Side-chain replacements in a nanobody designed against YoeB

The starting design was a 123-residue nanobody (VHH), modelled with all three CDR loops against the N-terminal strand and adjoining helices of the bacterial endoribonuclease YoeB. All structures and outcomes here are computed predictions, with no experimental testing behind them.

Target sequence: MYKIIFMTQSQKDAKKIASSGLKPKVLELIKIIEEDPFQYPPDYELLKGDMKGLISRRINKQHRLVYEVFESEKLIKIYRMWSHYD

Starting nanobody: EVQLVESGGGLVQPGRSLTLSCAASGFIVLFSTMGWYRQAPGKQRELVAAIPFSSTNYADSVKGRFTISRDNAKNSIYLQMNSLRPEDTALYYCAKLGPDGFDNVQVDEVEYWGQGTQVTVSS

Structure prediction before any mutation:
Amino acid sequence: MYKIIFMTQSQKDAKKIASSGLKPKVLELIKIIEEDPFQYPPDYELLKGDMKGLISRRINKQHRLVYEVFESEKLIKIYRMWSHYD
Amino acid sequence: EVQLVESGGGLVQPGRSLTLSCAASGFIVLFSTMGWYRQAPGKQRELVAAIPFSSTNYADSVKGRFTISRDNAKNSIYLQMNSLRPEDTALYYCAKLGPDGFDNVQVDEVEYWGQGTQVTVSS
Repeated sequence: MYKIIFMTQSQKDAKKIASSGLKPKVLELIKIIEEDPFQYPPDYELLKGDMKGLISRRINKQHRLVYEVFESEKLIKIYRMWSHYD
Repeated sequence: EVQLVESGGGLVQPGRSLTLSCAASGFIVLFSTMGWYRQAPGKQRELVAAIPFSSTNYADSVKGRFTISRDNAKNSIYLQMNSLRPEDTALYYCAKLGPDGFDNVQVDEVEYWGQGTQVTVSS
């Protein structure tokens, strides 16, 4: 299984997730990627441009779980779990 | 405001057990790396156990005797200490680590400390 680290912004996002009732969905996605960060389904998007190397998974219509995979360390860094702009 | 409040320390005989608790506020424990550290008289503060999202990490000296755990509903972590020895005597601190502290458990990677709770193991 992969190790999960929540980066600073995602820790701030977590308070918003908890207050919005989205915690169960976020936990579901994290458990999936913890076992296989490339598990399909559910859908994911490989981000491009300035965010190249990051993976995005849908939490709901507005919010995304954004993470990076470090395969040699078996490590996943969670950068975001909330959207600032819709 | 981040706060960490330890409790459960005391004086116990060798071979006995003790449970430490740390109640956290101002952040979500589940989505953080938390740890227990200890400082014996005349020694540097050292890691005892760390709990990131799904795995646990223990100092070699406590493996098999101590268990770190998390209660998400209470936003708290615990340290179950079994088979206590005199060398476990120390001030025990609850800690919140920054993101870089996962692979580097040095004391300077800790973002927030509790006040500490004393554990004394003596005949």

Numbering is sequential along each chain and follows no antibody scheme. In CDR1, I28 lay against target A14 and K15, L30 against target L27, and F31 against target F6, A14 and L27. CDR2 set F53 on a hydrophobic patch and hydrogen-bonded to target E34 through S54. In CDR3, K96 hydrogen-bonded to target Q11, while P99 and F102 rested along the strand. Each variant was made from the best nanobody so far, called the parent, and compared with it.

P99→R in CDR3 ranked worse. The proline had rested on target M7 and T8, and with arginine there was no reliable placement of the nanobody. A compact, rigid ring may suit this spot better than a long charged chain.

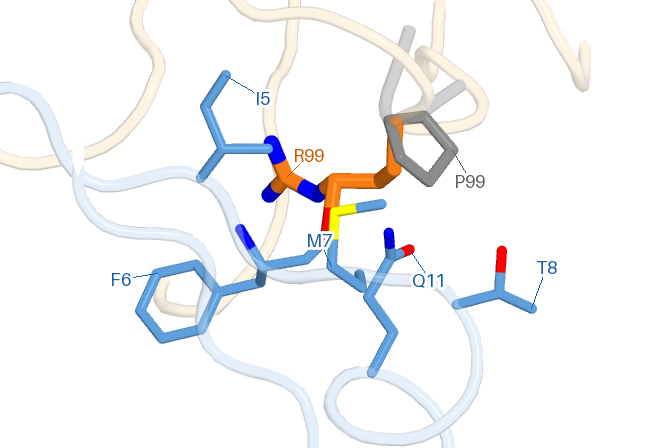
P99→R, with the old side chain in gray, the new one in orange, and target residues including M7, T8 and Q11 in blue. In every panel, a dashed line is a polar contact in that particular model; the text goes by what most predictions agree on, which may be fewer bonds.

F53→H in CDR2 came out far behind in the prediction. Phenylalanine had covered target I4, F6, L27 and I30, a nonpolar surface where strand meets helix. The variant's binding mode was uncertain, but the smaller, more polar histidine is probably a poor match for that surface.

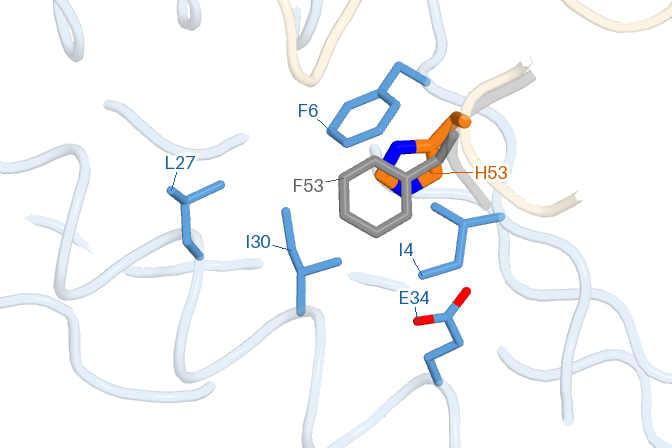
F53→H with target I4, F6, L27, I30 and E34.

S54→N, next door, ranked about level with the parent. The serine's hydrogen bond to target E34 gave way to bonds with the backbone of target Y2 and I4, plus some packing on I4. It looked like an even trade, and serine stayed.

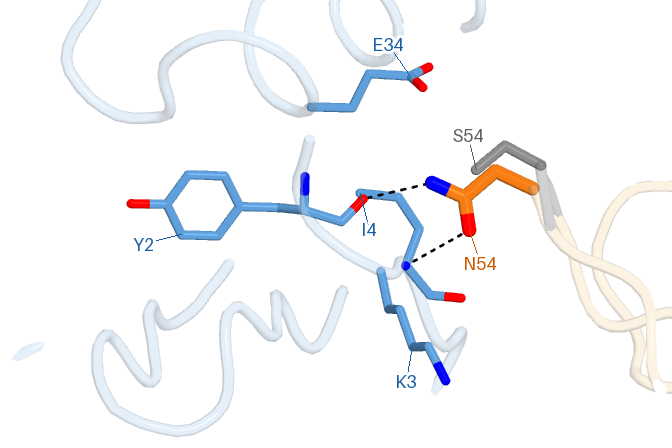
S54→N with target Y2, K3, I4 and E34.

F31→V in CDR1 was expected to reduce affinity sharply. The ring had spanned target F6, A14 and L27, and the valine variant could not be positioned with confidence. Valine is also hydrophobic, so the likely problem was its shorter reach and different shape.

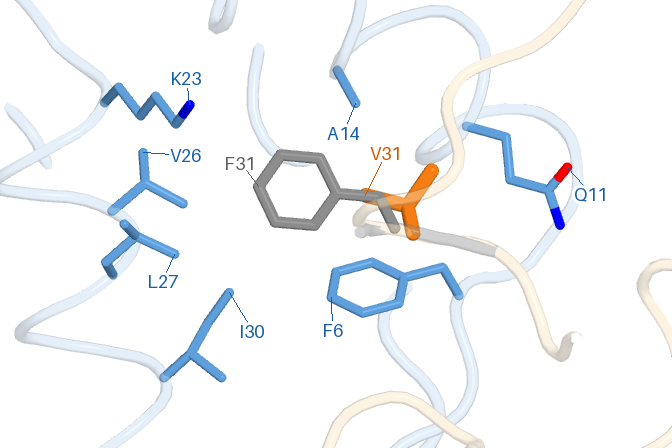
F31→V among target residues including F6, A14 and L27.

F102→I in CDR3 made little difference to the ranking and was not kept. Isoleucine held on to target K3 and I5 but lost target L75, while nanobody D103 gained a salt bridge to K3. An aromatic ring appeared to be optional here.

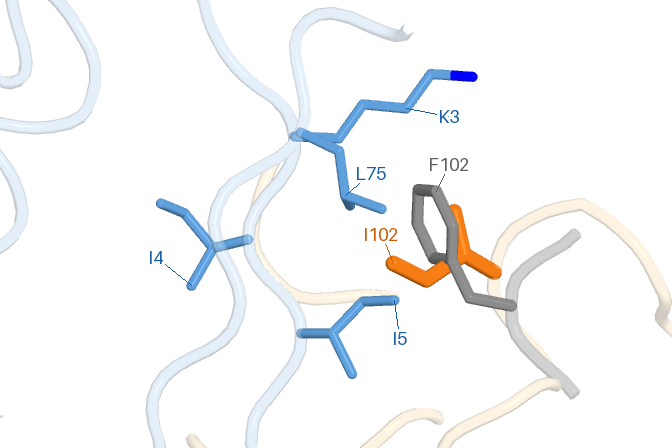
F102→I with target K3, I4, I5 and L75.

The predicted effect of D103→L was neutral. In the parent, this CDR3 aspartate had no consistent partner on the target, whereas leucine reached target I5. The added packing brought no evident benefit, so aspartate remained.

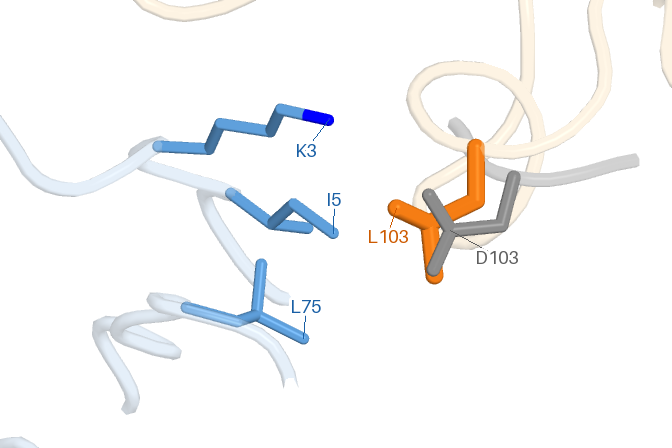
D103→L with target K3, I5 and L75.

S54→R was expected to be a much weaker binder. Since serine had bonded to the acidic target E34, a salt bridge might have seemed plausible, yet no dependable complex emerged. Arginine may simply have been too large for the site.

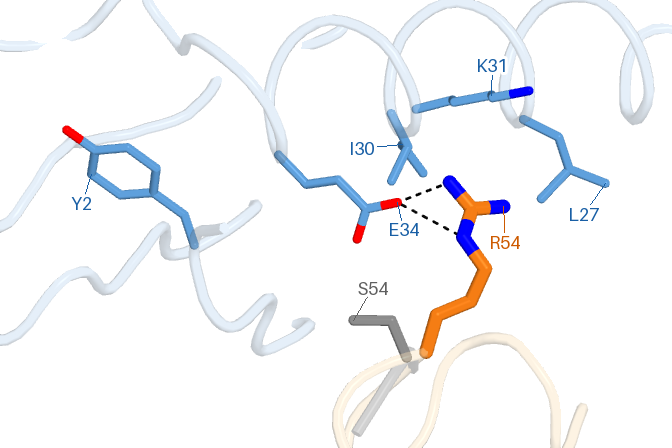
S54→R near target residues including Y2, K31 and E34.

S54→K ranked far worse. The serine's bond to target E34 was again exchanged for an uncertain binding mode. Together with arginine, this suggested that a nearby carboxylate is not enough to make a long cationic side chain fit.

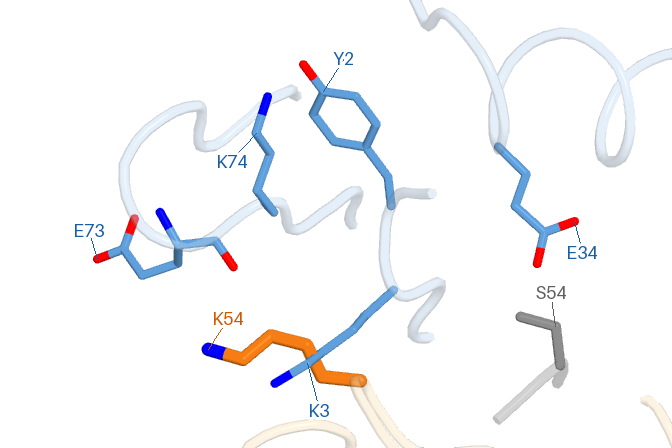
S54→K laid onto the parent's pose, with target residues including Y2, K3 and E34.

S54→T had a strongly negative predicted effect. Threonine retains a hydroxyl like the one that bonded to target E34, but the variant had no trustworthy pose, so contacts could not explain the drop. Since asparagine was tolerated, branching close to the backbone may have mattered more than size alone.

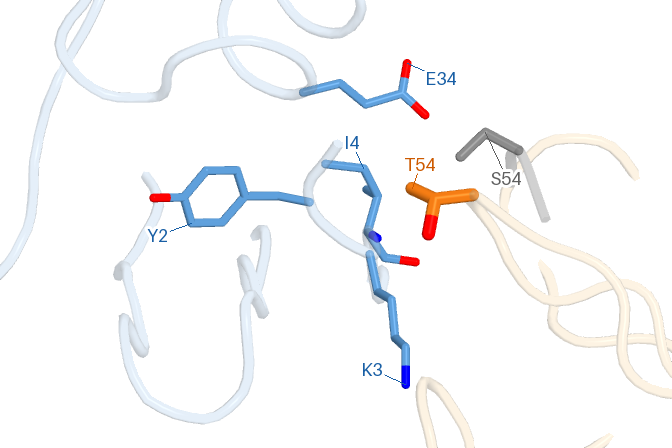
S54→T laid onto the parent's pose, with target Y2, K3, I4 and E34.

P99→V came out behind in the prediction. Where proline had lain on target M7 and T8, valine left the docking unresolved. With both a charged and a small nonpolar replacement ranking lower, proline's contribution plausibly included holding CDR3 in shape.

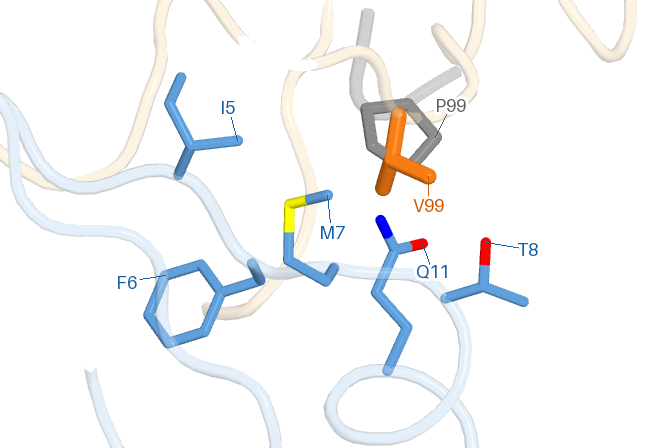
P99→V with target I5, F6, M7, T8 and Q11.

P52→T in CDR2 ranked better and became the parent. This proline had made no lasting target contact, while threonine packed against target I5. Nanobody S54 moved its hydrogen bond from target E34 to the backbone of target I4, nanobody D103 gained a salt bridge to target K3, and nanobody F102 lost target L75. Removing the proline's constraint may have let the loop settle along the strand.

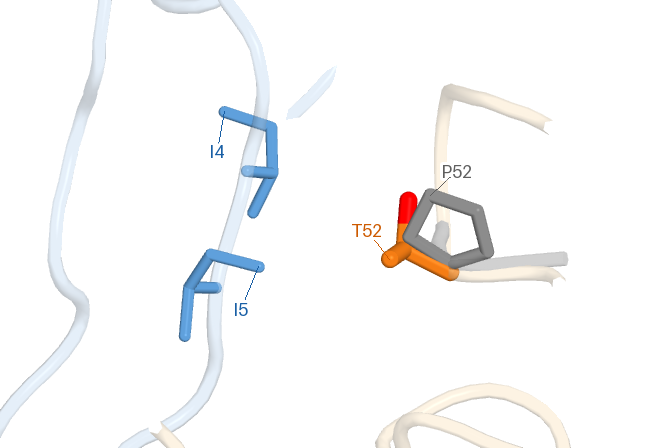
P52→T with target I4 and I5.

F31→T fell far behind the new parent in the prediction. The ring's contacts with target F6, A14 and L27 were replaced by no well-defined interface. Threonine is as short as valine and more polar, which supported the idea that this site needs a large nonpolar group.

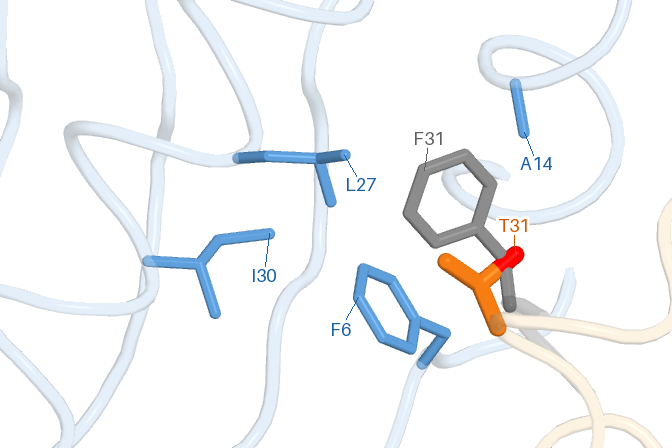
F31→T laid onto the parent's pose, with target F6, A14, L27 and I30.

I28→D in CDR1 was expected to enhance affinity greatly and was carried forward. Isoleucine had leaned on target A14 and K15, whereas aspartate formed a salt bridge with target K23. Nanobody F31 left target L27 and picked up K23, V26 and I30 on the same helix, while nanobody S54 lost its bond to the target I4 backbone. An acid probably suited this lysine-rich edge, and the repacked ring may have added to the gain.

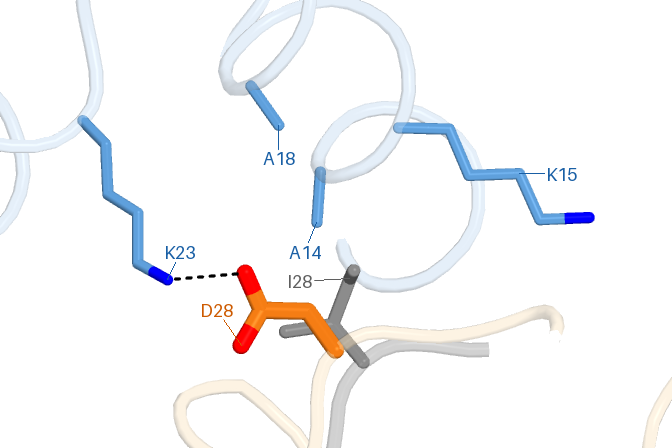
I28→D with target A14, K15, A18 and K23.

Q106→R in CDR3 ranked much worse. Neither residue touched the target consistently, so no direct contact accounted for it. Elsewhere, nanobody F31 slipped from target V26 and I30 back to L27, and nanobody T52 lost a hydrogen bond that it made to the target I4 backbone in this parent. The effect seemed to be indirect, through the way the nanobody sat.

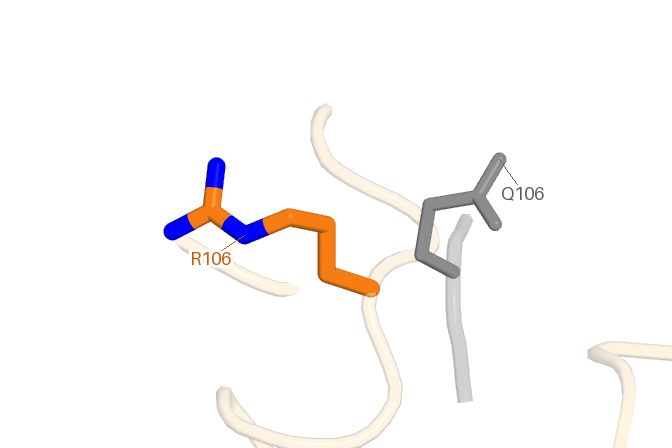
Q106→R, with no target residue close enough to be drawn.

L30→W in CDR1 was expected to be a weaker binder. Leucine touched both target K23 and L27 in the parent, but tryptophan kept only L27. Nanobody F31 regained target L27 and nanobody N72 hydrogen-bonded to target K23, without making up the difference. The bulky indole may have fitted the helix surface less well.

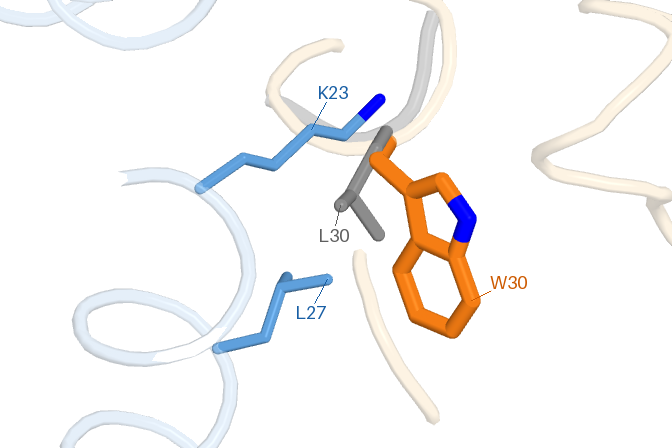
L30→W with target K23 and L27.

For F31→Y, the predicted effect was large and negative. Tyrosine retained target F6, A14, K23 and M81 but lost V26 and I30. In CDR2, the hydrogen bond to the target I4 backbone passed from T52 to S54, and F53 came away from target K31 and E34. The hydrophobic site apparently could not take the extra hydroxyl without disturbing the neighbouring loop.

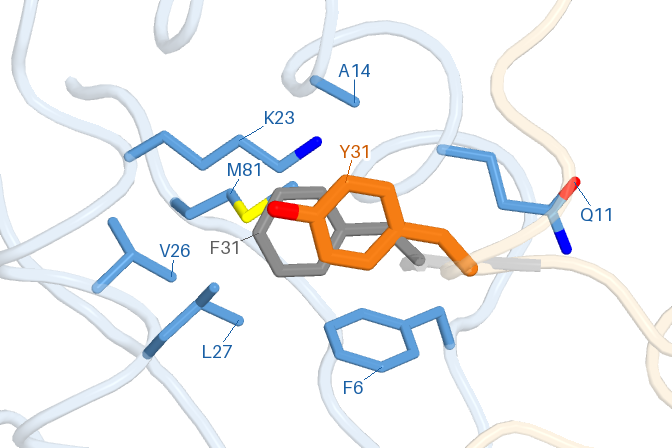
F31→Y among target residues including F6, A14, K23, V26 and M81.

V105→G in CDR3 came out ahead in the prediction and was kept. Neither valine nor glycine had a stable contact with the target, so the interface offered no explanation. Glycine might have let the loop adopt a more comfortable backbone conformation.

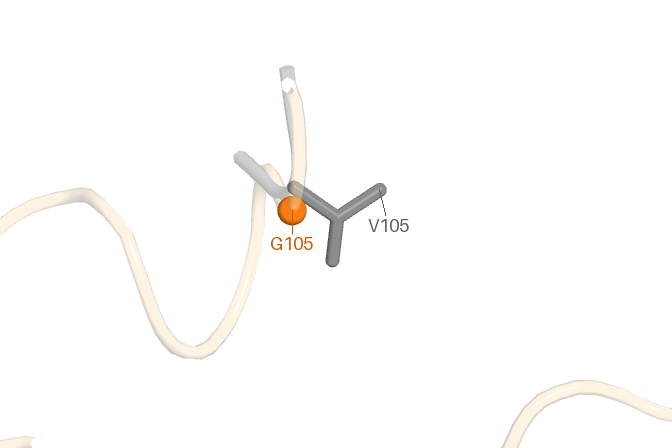
V105→G, with no target residue near enough to be shown.

T52→L was expected to reduce affinity substantially. Threonine had hydrogen-bonded to the target I4 backbone and packed against target I5. Leucine spread over target K3, I4, I5 and F6 but lacked that bond, and nanobody L30 lost target L27. Broader packing seemed a poor substitute for a small polar residue at the strand's edge.

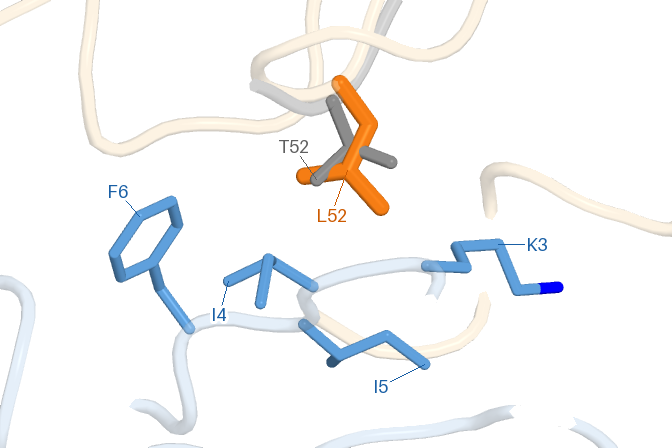
T52→L with target K3, I4, I5 and F6.

The best design overall was I28→D/P52→T/V105→G. It ranked far better than the start, and its interface was predicted with confidence.

Final nanobody: EVQLVESGGGLVQPGRSLTLSCAASGFDVLFSTMGWYRQAPGKQRELVAAITFSSTNYADSVKGRFTISRDNAKNSIYLQMNSLRPEDTALYYCAKLGPDGFDNGQVDEVEYWGQGTQVTVSS

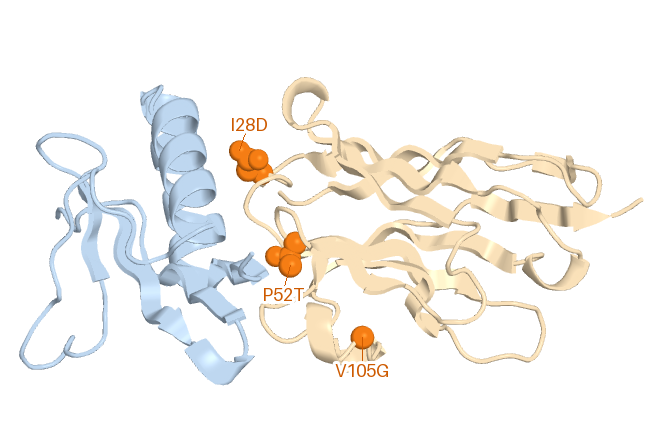
The final complex, with YoeB in pale blue, the nanobody in pale orange, and the replacements I28→D/P52→T/V105→G marked by orange spheres.

Against this face of YoeB, the predictions favored a hydrophobic centre built on nanobody F31 and F53. In the final model, F31 met target F6, A14, K23, V26, I30 and M81, and F53 met target I4, F6, L27, I30, K31 and E34. Nanobody L30 and P99 supplied compact packing on either side, while position 102 accepted phenylalanine or isoleucine.

Around that centre, they favored well-placed polar groups on the nanobody: an aspartate at 28 for target K23, a threonine at 52 for the target I4 backbone, and serine or asparagine at 54, with serine bonding to target E34 in the final model. Nanobody K96, D103 and the G26 backbone also paired with target Q11, K3 and K15, respectively, though their individual value was not established. Away from the contacts, glycine was preferred to valine at 105.

The replacements to avoid, according to the predictions, were smaller or more polar residues at 31 and 53, added bulk at 30 and 52, long cationic or beta-branched residues at 54, loss of the proline at 99, and arginine at 106.